Engineer: The target is a bacterial phosphotyrosine protein phosphatase I domain-containing protein.

Target sequence: MHEDVRDAVACLLKPFLTRKTILFVCRENACRSQMAAAFTQYLAGDKIEALSSGSEPADKINPDMAKAMQEKGIDMAFRKTRSLNQAVSESQPDIIVTMGCSEECPVIPGAQIQDWDLPDPAGKSMEFMRNVRDGIENRVKGLINNISN

Starting binder: PPDPVKNFSIIIEIFKKVVEEEPFMKKDYEETERLFKAFRNNPKSLKLRQEALKAIIRFMDQYFPN

Computed backbone of the complex, before any changes:
Amino acid sequence: MHEDVRDAVACLLKPFLTRKTILFVCRENACRSQMAAAFTQYLAGDKIEALSSGSEPADKINPDMAKAMQEKGIDMAFRKTRSLNQAVSESQPDIIVTMGCSEECPVIPGAQIQDWDLPDPAGKSMEFMRNVRDGIENRVKGLINNISN
Amino acid sequence: PPDPVKNFSIIIEIFKKVVEEEPFMKKDYEETERLFKAFRNNPKSLKLRQEALKAIIRFMDQYFPN
């Protein structure tokens, strides 16, 4: 039902919107890549289509991550994990950003690859989660600024 | 040629139908609709067009993410 909504809206926006596509990848798609995609959409969704995926996707997003993002006013409740293969098959990313997912990212012709050395916050304190969240937000702002130039 | 007022209005109607089935979205929908109506009332304003576009994208990405 709601997947039809996204496709219909995207079609209607297409004449007025051209976005660079960025795929964020971590191991489980439960924390780091979800936060990066959400920050990018919130800050620059009119210029960047931000996608996320996991090389070994978890069943659901991490609840502590969702709480930390809510503290920044970003609602993660509708976000779902998905595999790297699915994300790549459904898009042609211009930039791929990896976060501790190692060498499992496939080579995509023409895509620029970046690696962000960020620790996995899963299973750690909320303070650790907030520090990783803030680090991701800062890197996302830098990425957006570089694309806008 | 595409008309952003027409296309955005169709999107707002789509969101309205979804909100009727999902009342918890209503507050976010009303803000999105408010920004669209501001653009509709002054359609030559690039600022208001961009604000409506951003609001539509935020609503779509929040409730219908990739």

Analyst: All structures and outcomes here come from computation, not experiment.

Engineer: What is the binding consequence of p.Asp3Phe + p.Met25Asp + p.Gln50Asn in the binder?

Analyst: A predicted decline. The binder's Gln50 hydrogen-bonds to target Asp46, a link that Asn, one carbon shorter, loses. Binder positions 3 and 25 also give up faint contacts with target Phe16 and Phe78, respectively, so the cost cannot be assigned to one mutation.

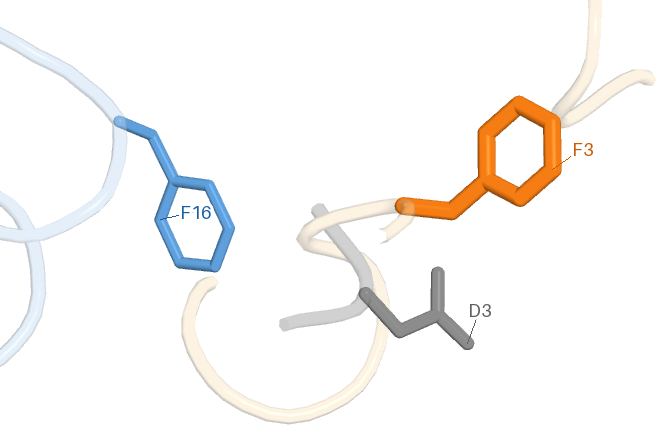
Binder p.Asp3Phe near target Phe16, with the old side chain gray, the new one orange and target residues blue. These views use one predicted model apiece and draw its polar contacts as dashes; the text counts only contacts that most of the models share.

Engineer: Would p.Phe15His + p.Ile57Asp bind better or worse than the parent sequence?

Analyst: Far worse, by prediction. In the binder's third helix, Ile57 rests against target Leu17, Gly45 and Asp46. Asp loses that hold, plausibly because a carboxylate suits neither a leucine nor another acid. In the first helix, His15 only grazes target Val9, which Phe covered, and the whole binder shifts.

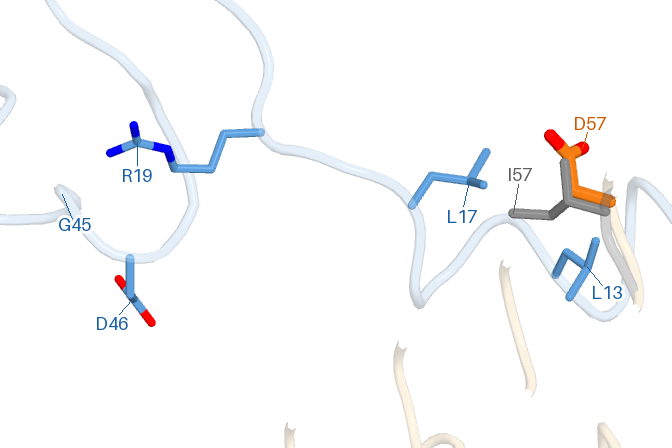
Binder p.Ile57Asp with target Leu17, Gly45 and Asp46.

Engineer: Would p.Pro4Val + p.Val18Ile + p.Leu53Ile be a step backward?

Analyst: No, a predicted step forward, and this becomes the parent sequence. The binder's longer Ile18 settles against target Val5, which Val scarcely reached. Binder position 53 moves from target Leu13 to Asp46, while Val4 keeps target Phe16. Better hydrophobic filling at 18 may help, but nothing isolates it, and binder Gln50 loses its hydrogen bond.

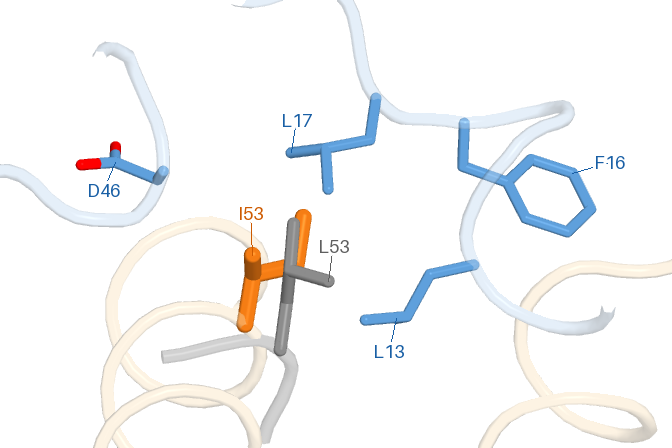
Binder p.Leu53Ile with target Leu13, Leu17 and Asp46.

Engineer: If p.Asn66Gln were made, would binding suffer?

Analyst: No, it is predicted to improve, so the mutation joins the parent sequence. At the binder's C-terminus, Asn only brushes target Arg6, Leu51 and Arg82. Gln lies against target Leu51, probably because its extra methylene adds reach.

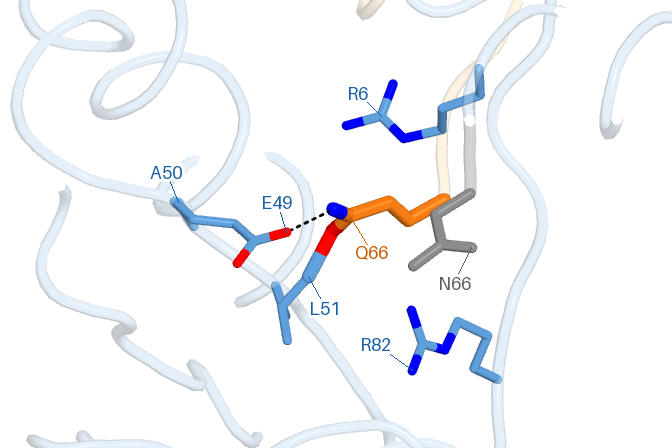
Binder p.Asn66Gln with target Arg6, Glu49, Leu51 and Arg82.

Engineer: Would p.Arg58Glu hurt how this binder sticks?

Analyst: Yes, it's predicted to hurt badly. The binder's Arg58 lies against target Tyr42 and hydrogen-bonds to its backbone. Glu is shorter and cannot donate that bond, which likely matters. Binder Asp61 also loses its bond to target Gln41, and its new salt bridge to target Arg19 does not compensate.

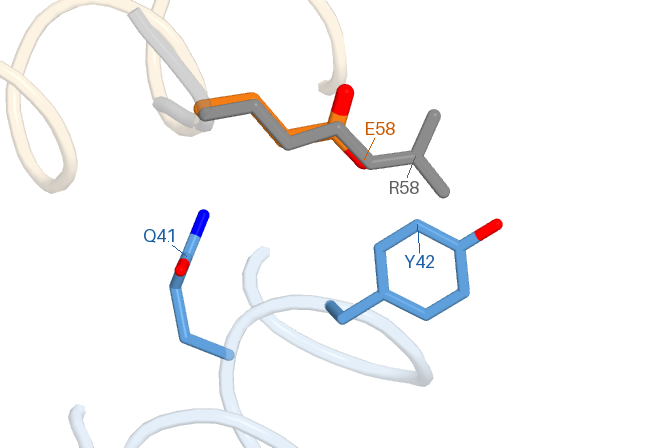
Binder p.Arg58Glu with target Gln41 and Tyr42.

Engineer: What does p.Val4Pro do to binding?

Analyst: Nothing, as modelled. Both residues meet target Phe16, and proline is generally comfortable at the start of a helix, as here. The parent sequence keeps Val4, though its earlier gain now seems to come from binder positions 18, 53 or both.

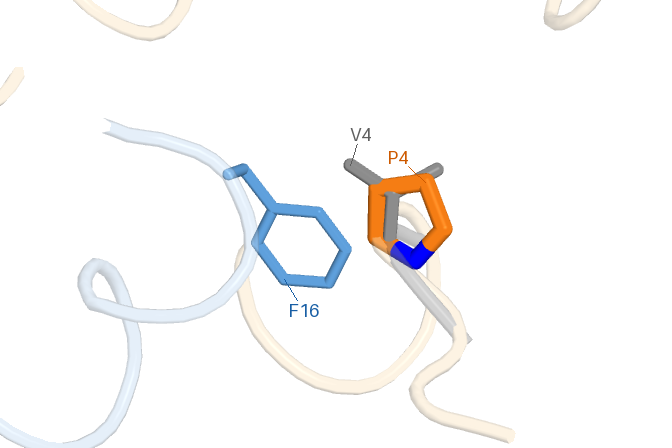
Binder p.Val4Pro with target Phe16.

Engineer: Is p.Phe24Tyr + p.Asp61Gly better or worse than the parent sequence?

Analyst: Predicted binding is much worse. The binder's Tyr24 still meets target Phe78, but Gly61 gives up Asp's salt bridge to target Arg6 and hydrogen bond to target Gln41. Glycine also tends to loosen helices, making it the likelier cause, though the pair is not separated.

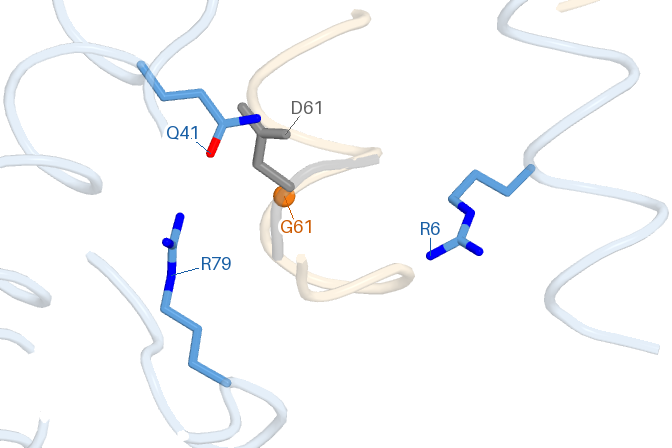
Binder p.Asp61Gly with target Arg6, Gln41 and Arg79.

Engineer: Would p.Ile14Met + p.Ile56Phe set the binder back?

Analyst: Yes, predicted binding worsens sharply. The binder's Met14 gains firmer contact with target Val5 and Ala8, and Phe56 meets target Leu13 just as Ile did. The contacts don't explain the drop, although a bulky ring might strain the helical bundle.

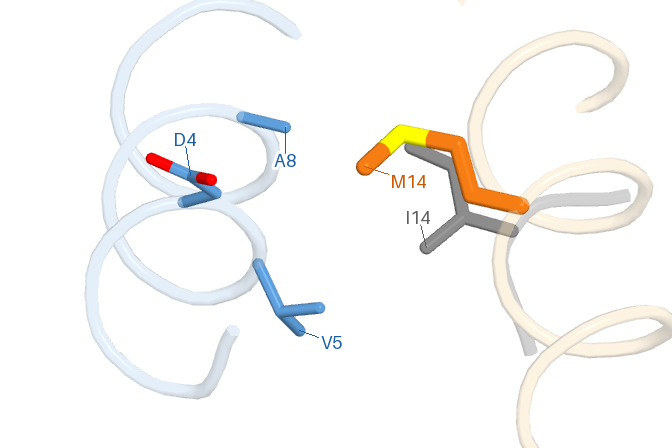
Binder p.Ile14Met near target Val5 and Ala8, with the old binder laid onto the new pose.

Engineer: Would binding suffer with p.Lys54Asn + p.Met60Gln?

Analyst: Yes, heavily, in the prediction. The binder's Lys54 lies against target Asp46, while the shorter, neutral Asn hardly reaches it. Binder Gln60 keeps Met's contacts with target Arg6 and Val9, but puts a polar amide on a largely hydrophobic surface. Either could be costly.

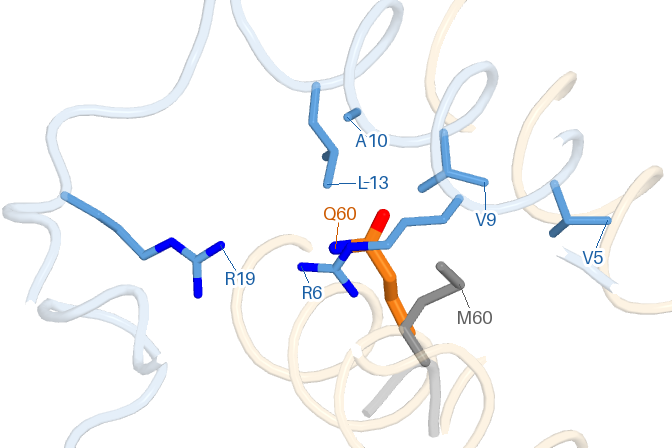
Binder p.Met60Gln with target Val5, Arg6, Val9 and Leu13.

Engineer: Would p.Asp3Phe + p.Met60Trp weaken its hold?

Analyst: Yes, it's expected to weaken it greatly, despite added contacts. The binder's Phe3 now reaches target Pro15 and Phe16. Binder Trp60 adds target Ala10 and Leu13, plus a hydrogen bond to the target's Arg6 backbone, while binder Gln62 loses its bond to target Asp75. The rigid indole may crowd a space that flexible Met fits, but the cause is unclear.

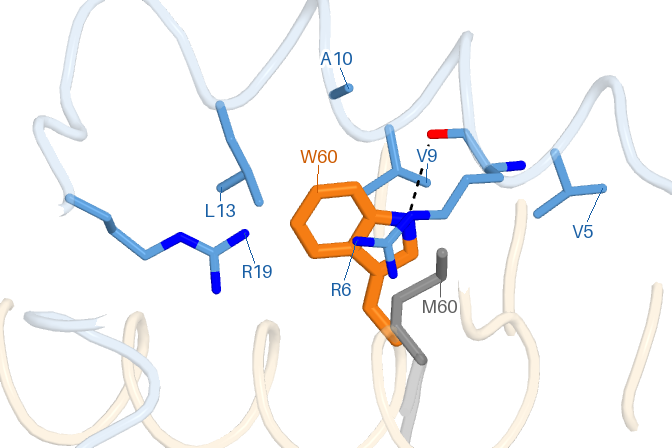
Binder p.Met60Trp with target Arg6, Val9, Ala10 and Leu13.

Engineer: How would you sum up p.Val4Pro + p.Glu22Phe?

Analyst: A predicted improvement, and both mutations enter the parent sequence. In the loop after the binder's first helix, Glu22 has no lasting partner, whereas Phe reaches target Met1. Binder Pro4 stays on target Phe16. Since p.Val4Pro alone was neutral, the gain probably comes from the aromatic ring meeting methionine.

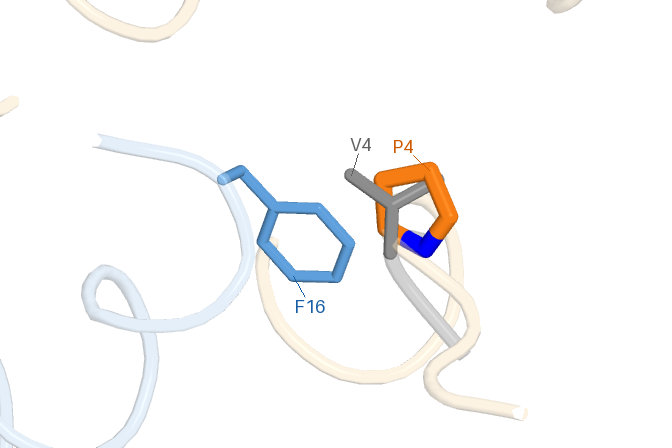
Binder p.Val4Pro with target Phe16.

Engineer: Would p.Ile18Met + p.Phe22Met + p.Phe64Tyr bind better or worse?

Analyst: Worse than the parent sequence, as computed. The binder's Met18 slips back from target Val5, and Met22 loses target Met1. Binder Tyr64 keeps target His2 and gains a backbone hydrogen bond to target Arg6, but also leaves target Val5. Together they seem to loosen the hydrophobic cover over the target's N-terminus.

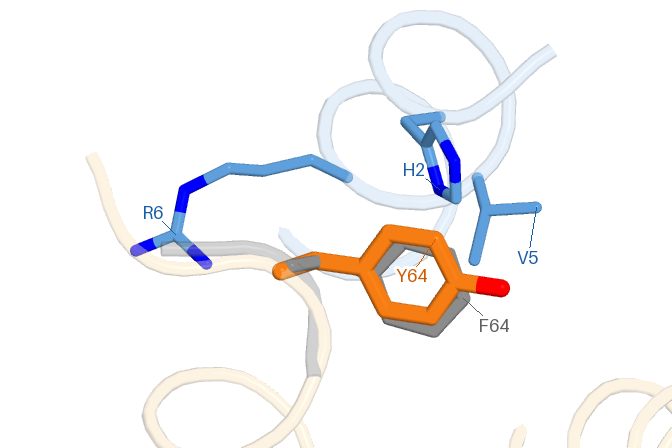
Binder p.Phe64Tyr with target His2, Val5 and Arg6.

Engineer: Is p.Pro4Tyr a step backward?

Analyst: Yes, predicted binding worsens. Tyr still meets target Phe16, but binder Ile53 loses target Leu17 and binder Ile56 loses target Leu13. The large ring may nudge the binder away from that patch.

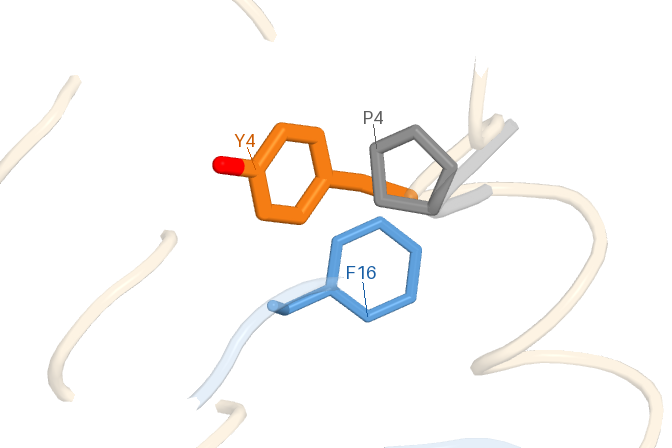
Binder p.Pro4Tyr with target Phe16.

Engineer: If p.Ile11Lys + p.Ile18Thr were made, would binding suffer?

Analyst: Yes, severely by prediction, and the candidate cannot be placed reliably on the target. In the parent sequence, Ile11 nestles among target Val9, Leu12 and Leu13, and Ile18 covers target Val5. Putting a charge and a hydroxyl on that hydrophobic face is presumably unfavorable, but no new contacts can be trusted.

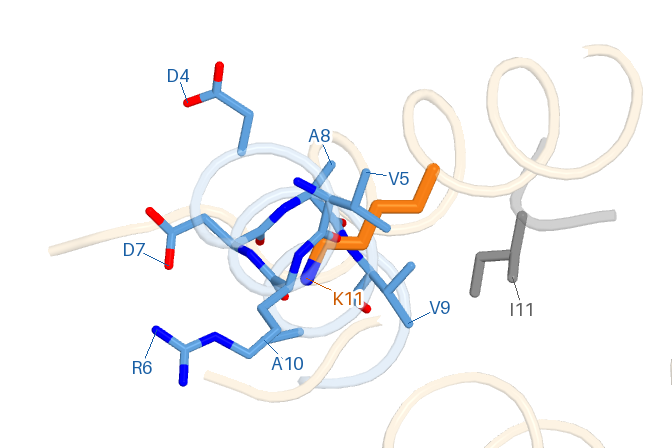
Binder p.Ile11Lys near target Ala8 and Val9, with the variant laid onto the earlier design's pose.

Engineer: Would p.Phe8Met + p.Phe64Leu hurt how it sticks?

Analyst: Yes, it's predicted to hurt a lot. The binder's Phe8 spans target Leu13 and Phe16, and Met holds neither. Binder Leu64 keeps target Val5 but loses target His2, despite a new backbone bond to target Arg6. Binder Arg58 also loses its bond to target Tyr42. Either missing ring could contribute.

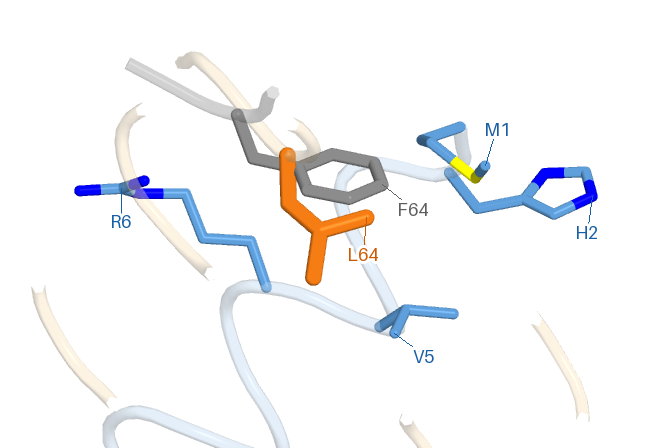
Binder p.Phe64Leu with target His2, Val5 and Arg6.

Engineer: What is the binding consequence of p.Pro4Ser?

Analyst: Essentially none is predicted, so the parent sequence keeps Pro4. Ser also meets target Phe16. With Pro, Val and Ser tolerated and Tyr not, modest size seems to matter more here than polarity.

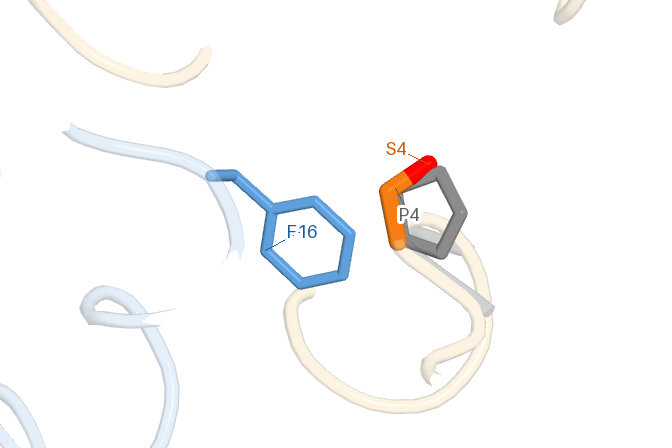
Binder p.Pro4Ser with target Phe16.

Engineer: How does p.Pro4Val + p.Asp61His + p.Gln66Trp compare with the parent sequence?

Analyst: Far worse in predicted binding. The binder's His61 trades Asp's hydrogen bond to target Gln41 for one to target Arg79. In the current parent sequence, Gln66 hydrogen-bonds to target Glu49, whereas Trp leans on target Arg6 instead. Binder Val4 keeps target Phe16 and was tolerated before, so suspicion falls on the bulkier polar-site replacements.

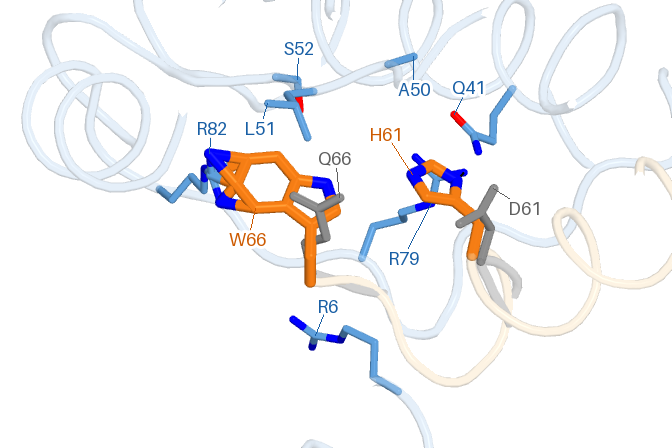
Binder p.Asp61His + p.Gln66Trp with target Arg6, Gln41, Leu51 and Arg79.

Engineer: Would p.Phe8Ala be a step backward?

Analyst: Yes, a large predicted one. Ala loses the ring's contacts with target Leu13 and Phe16, and binder Ile56 also comes off target Leu13. A methyl group probably leaves too much space unfilled.

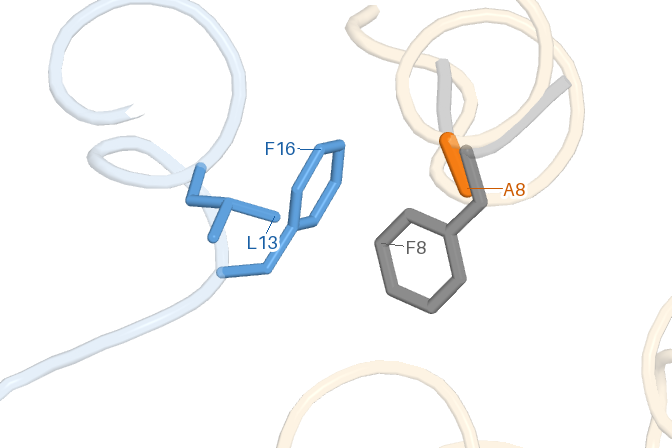
Binder p.Phe8Ala with target Leu13 and Phe16.

Engineer: Would binding suffer with p.Phe8Leu?

Analyst: No, it is predicted to hold steady, and the parent sequence stays. Leu only skims target Leu13 and loses target Phe16, though binder Ile53 moves onto target Leu13. Direct contacts hardly explain this tolerance. Leu may keep enough bulk to support the binder's helices where Ala cannot.

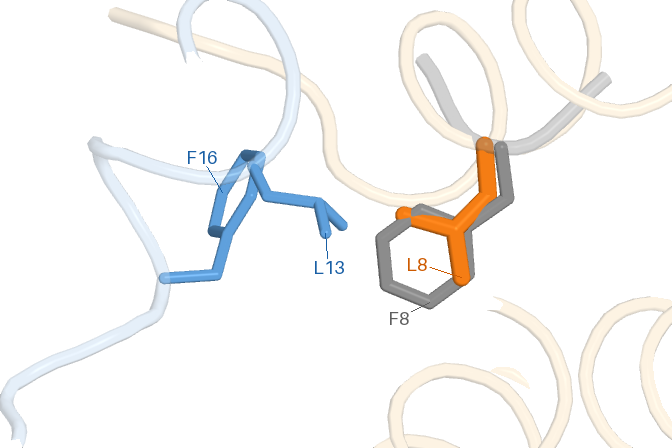
Binder p.Phe8Leu with target Leu13 and Phe16.

Engineer: Which design is best overall?

Analyst: The one carrying p.Val18Ile + p.Glu22Phe + p.Leu53Ile + p.Asn66Gln. It is predicted to bind far better than the start, with a confidently modelled interface.

Final binder: PPDPVKNFSIIIEIFKKIVEEFPFMKKDYEETERLFKAFRNNPKSLKLRQEAIKAIIRFMDQYFPQ

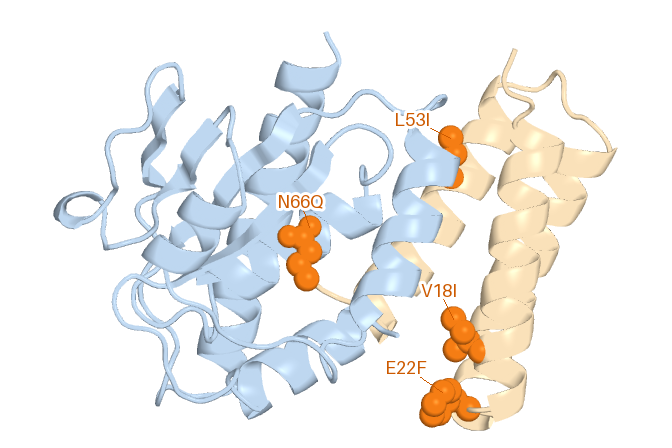
The final complex, with the target pale blue, the binder pale orange and side chains that differ from the start as orange spheres.

Engineer: What does this target want from a binder?

Analyst: The predictions favor well-fitted hydrophobic cover along the target's Met1, Val5, Val9, Leu12, Leu13, Phe16 and Leu17. The binder supplies it with Phe or Leu at 8, Ile at 11, 18, 53, 56 and 57, Phe at 15, 22 and 64, and Met at 60, with a compact residue at 4.

Beside that surface, they favor polar side chains with the right reach: binder Arg58 to the target's Tyr42 backbone, binder Asp61 to target Gln41, binder Lys54 beside target Asp46, and binder Gln66 near target Glu49 and Leu51.

They argue against Tyr at binder position 4, Ala at 8 and Glu at 58. Less certainly, since these mutations come in combinations, they disfavor polar or charged residues on the hydrophobic face, larger rings at 56, 60 and 66, and replacing Asp61.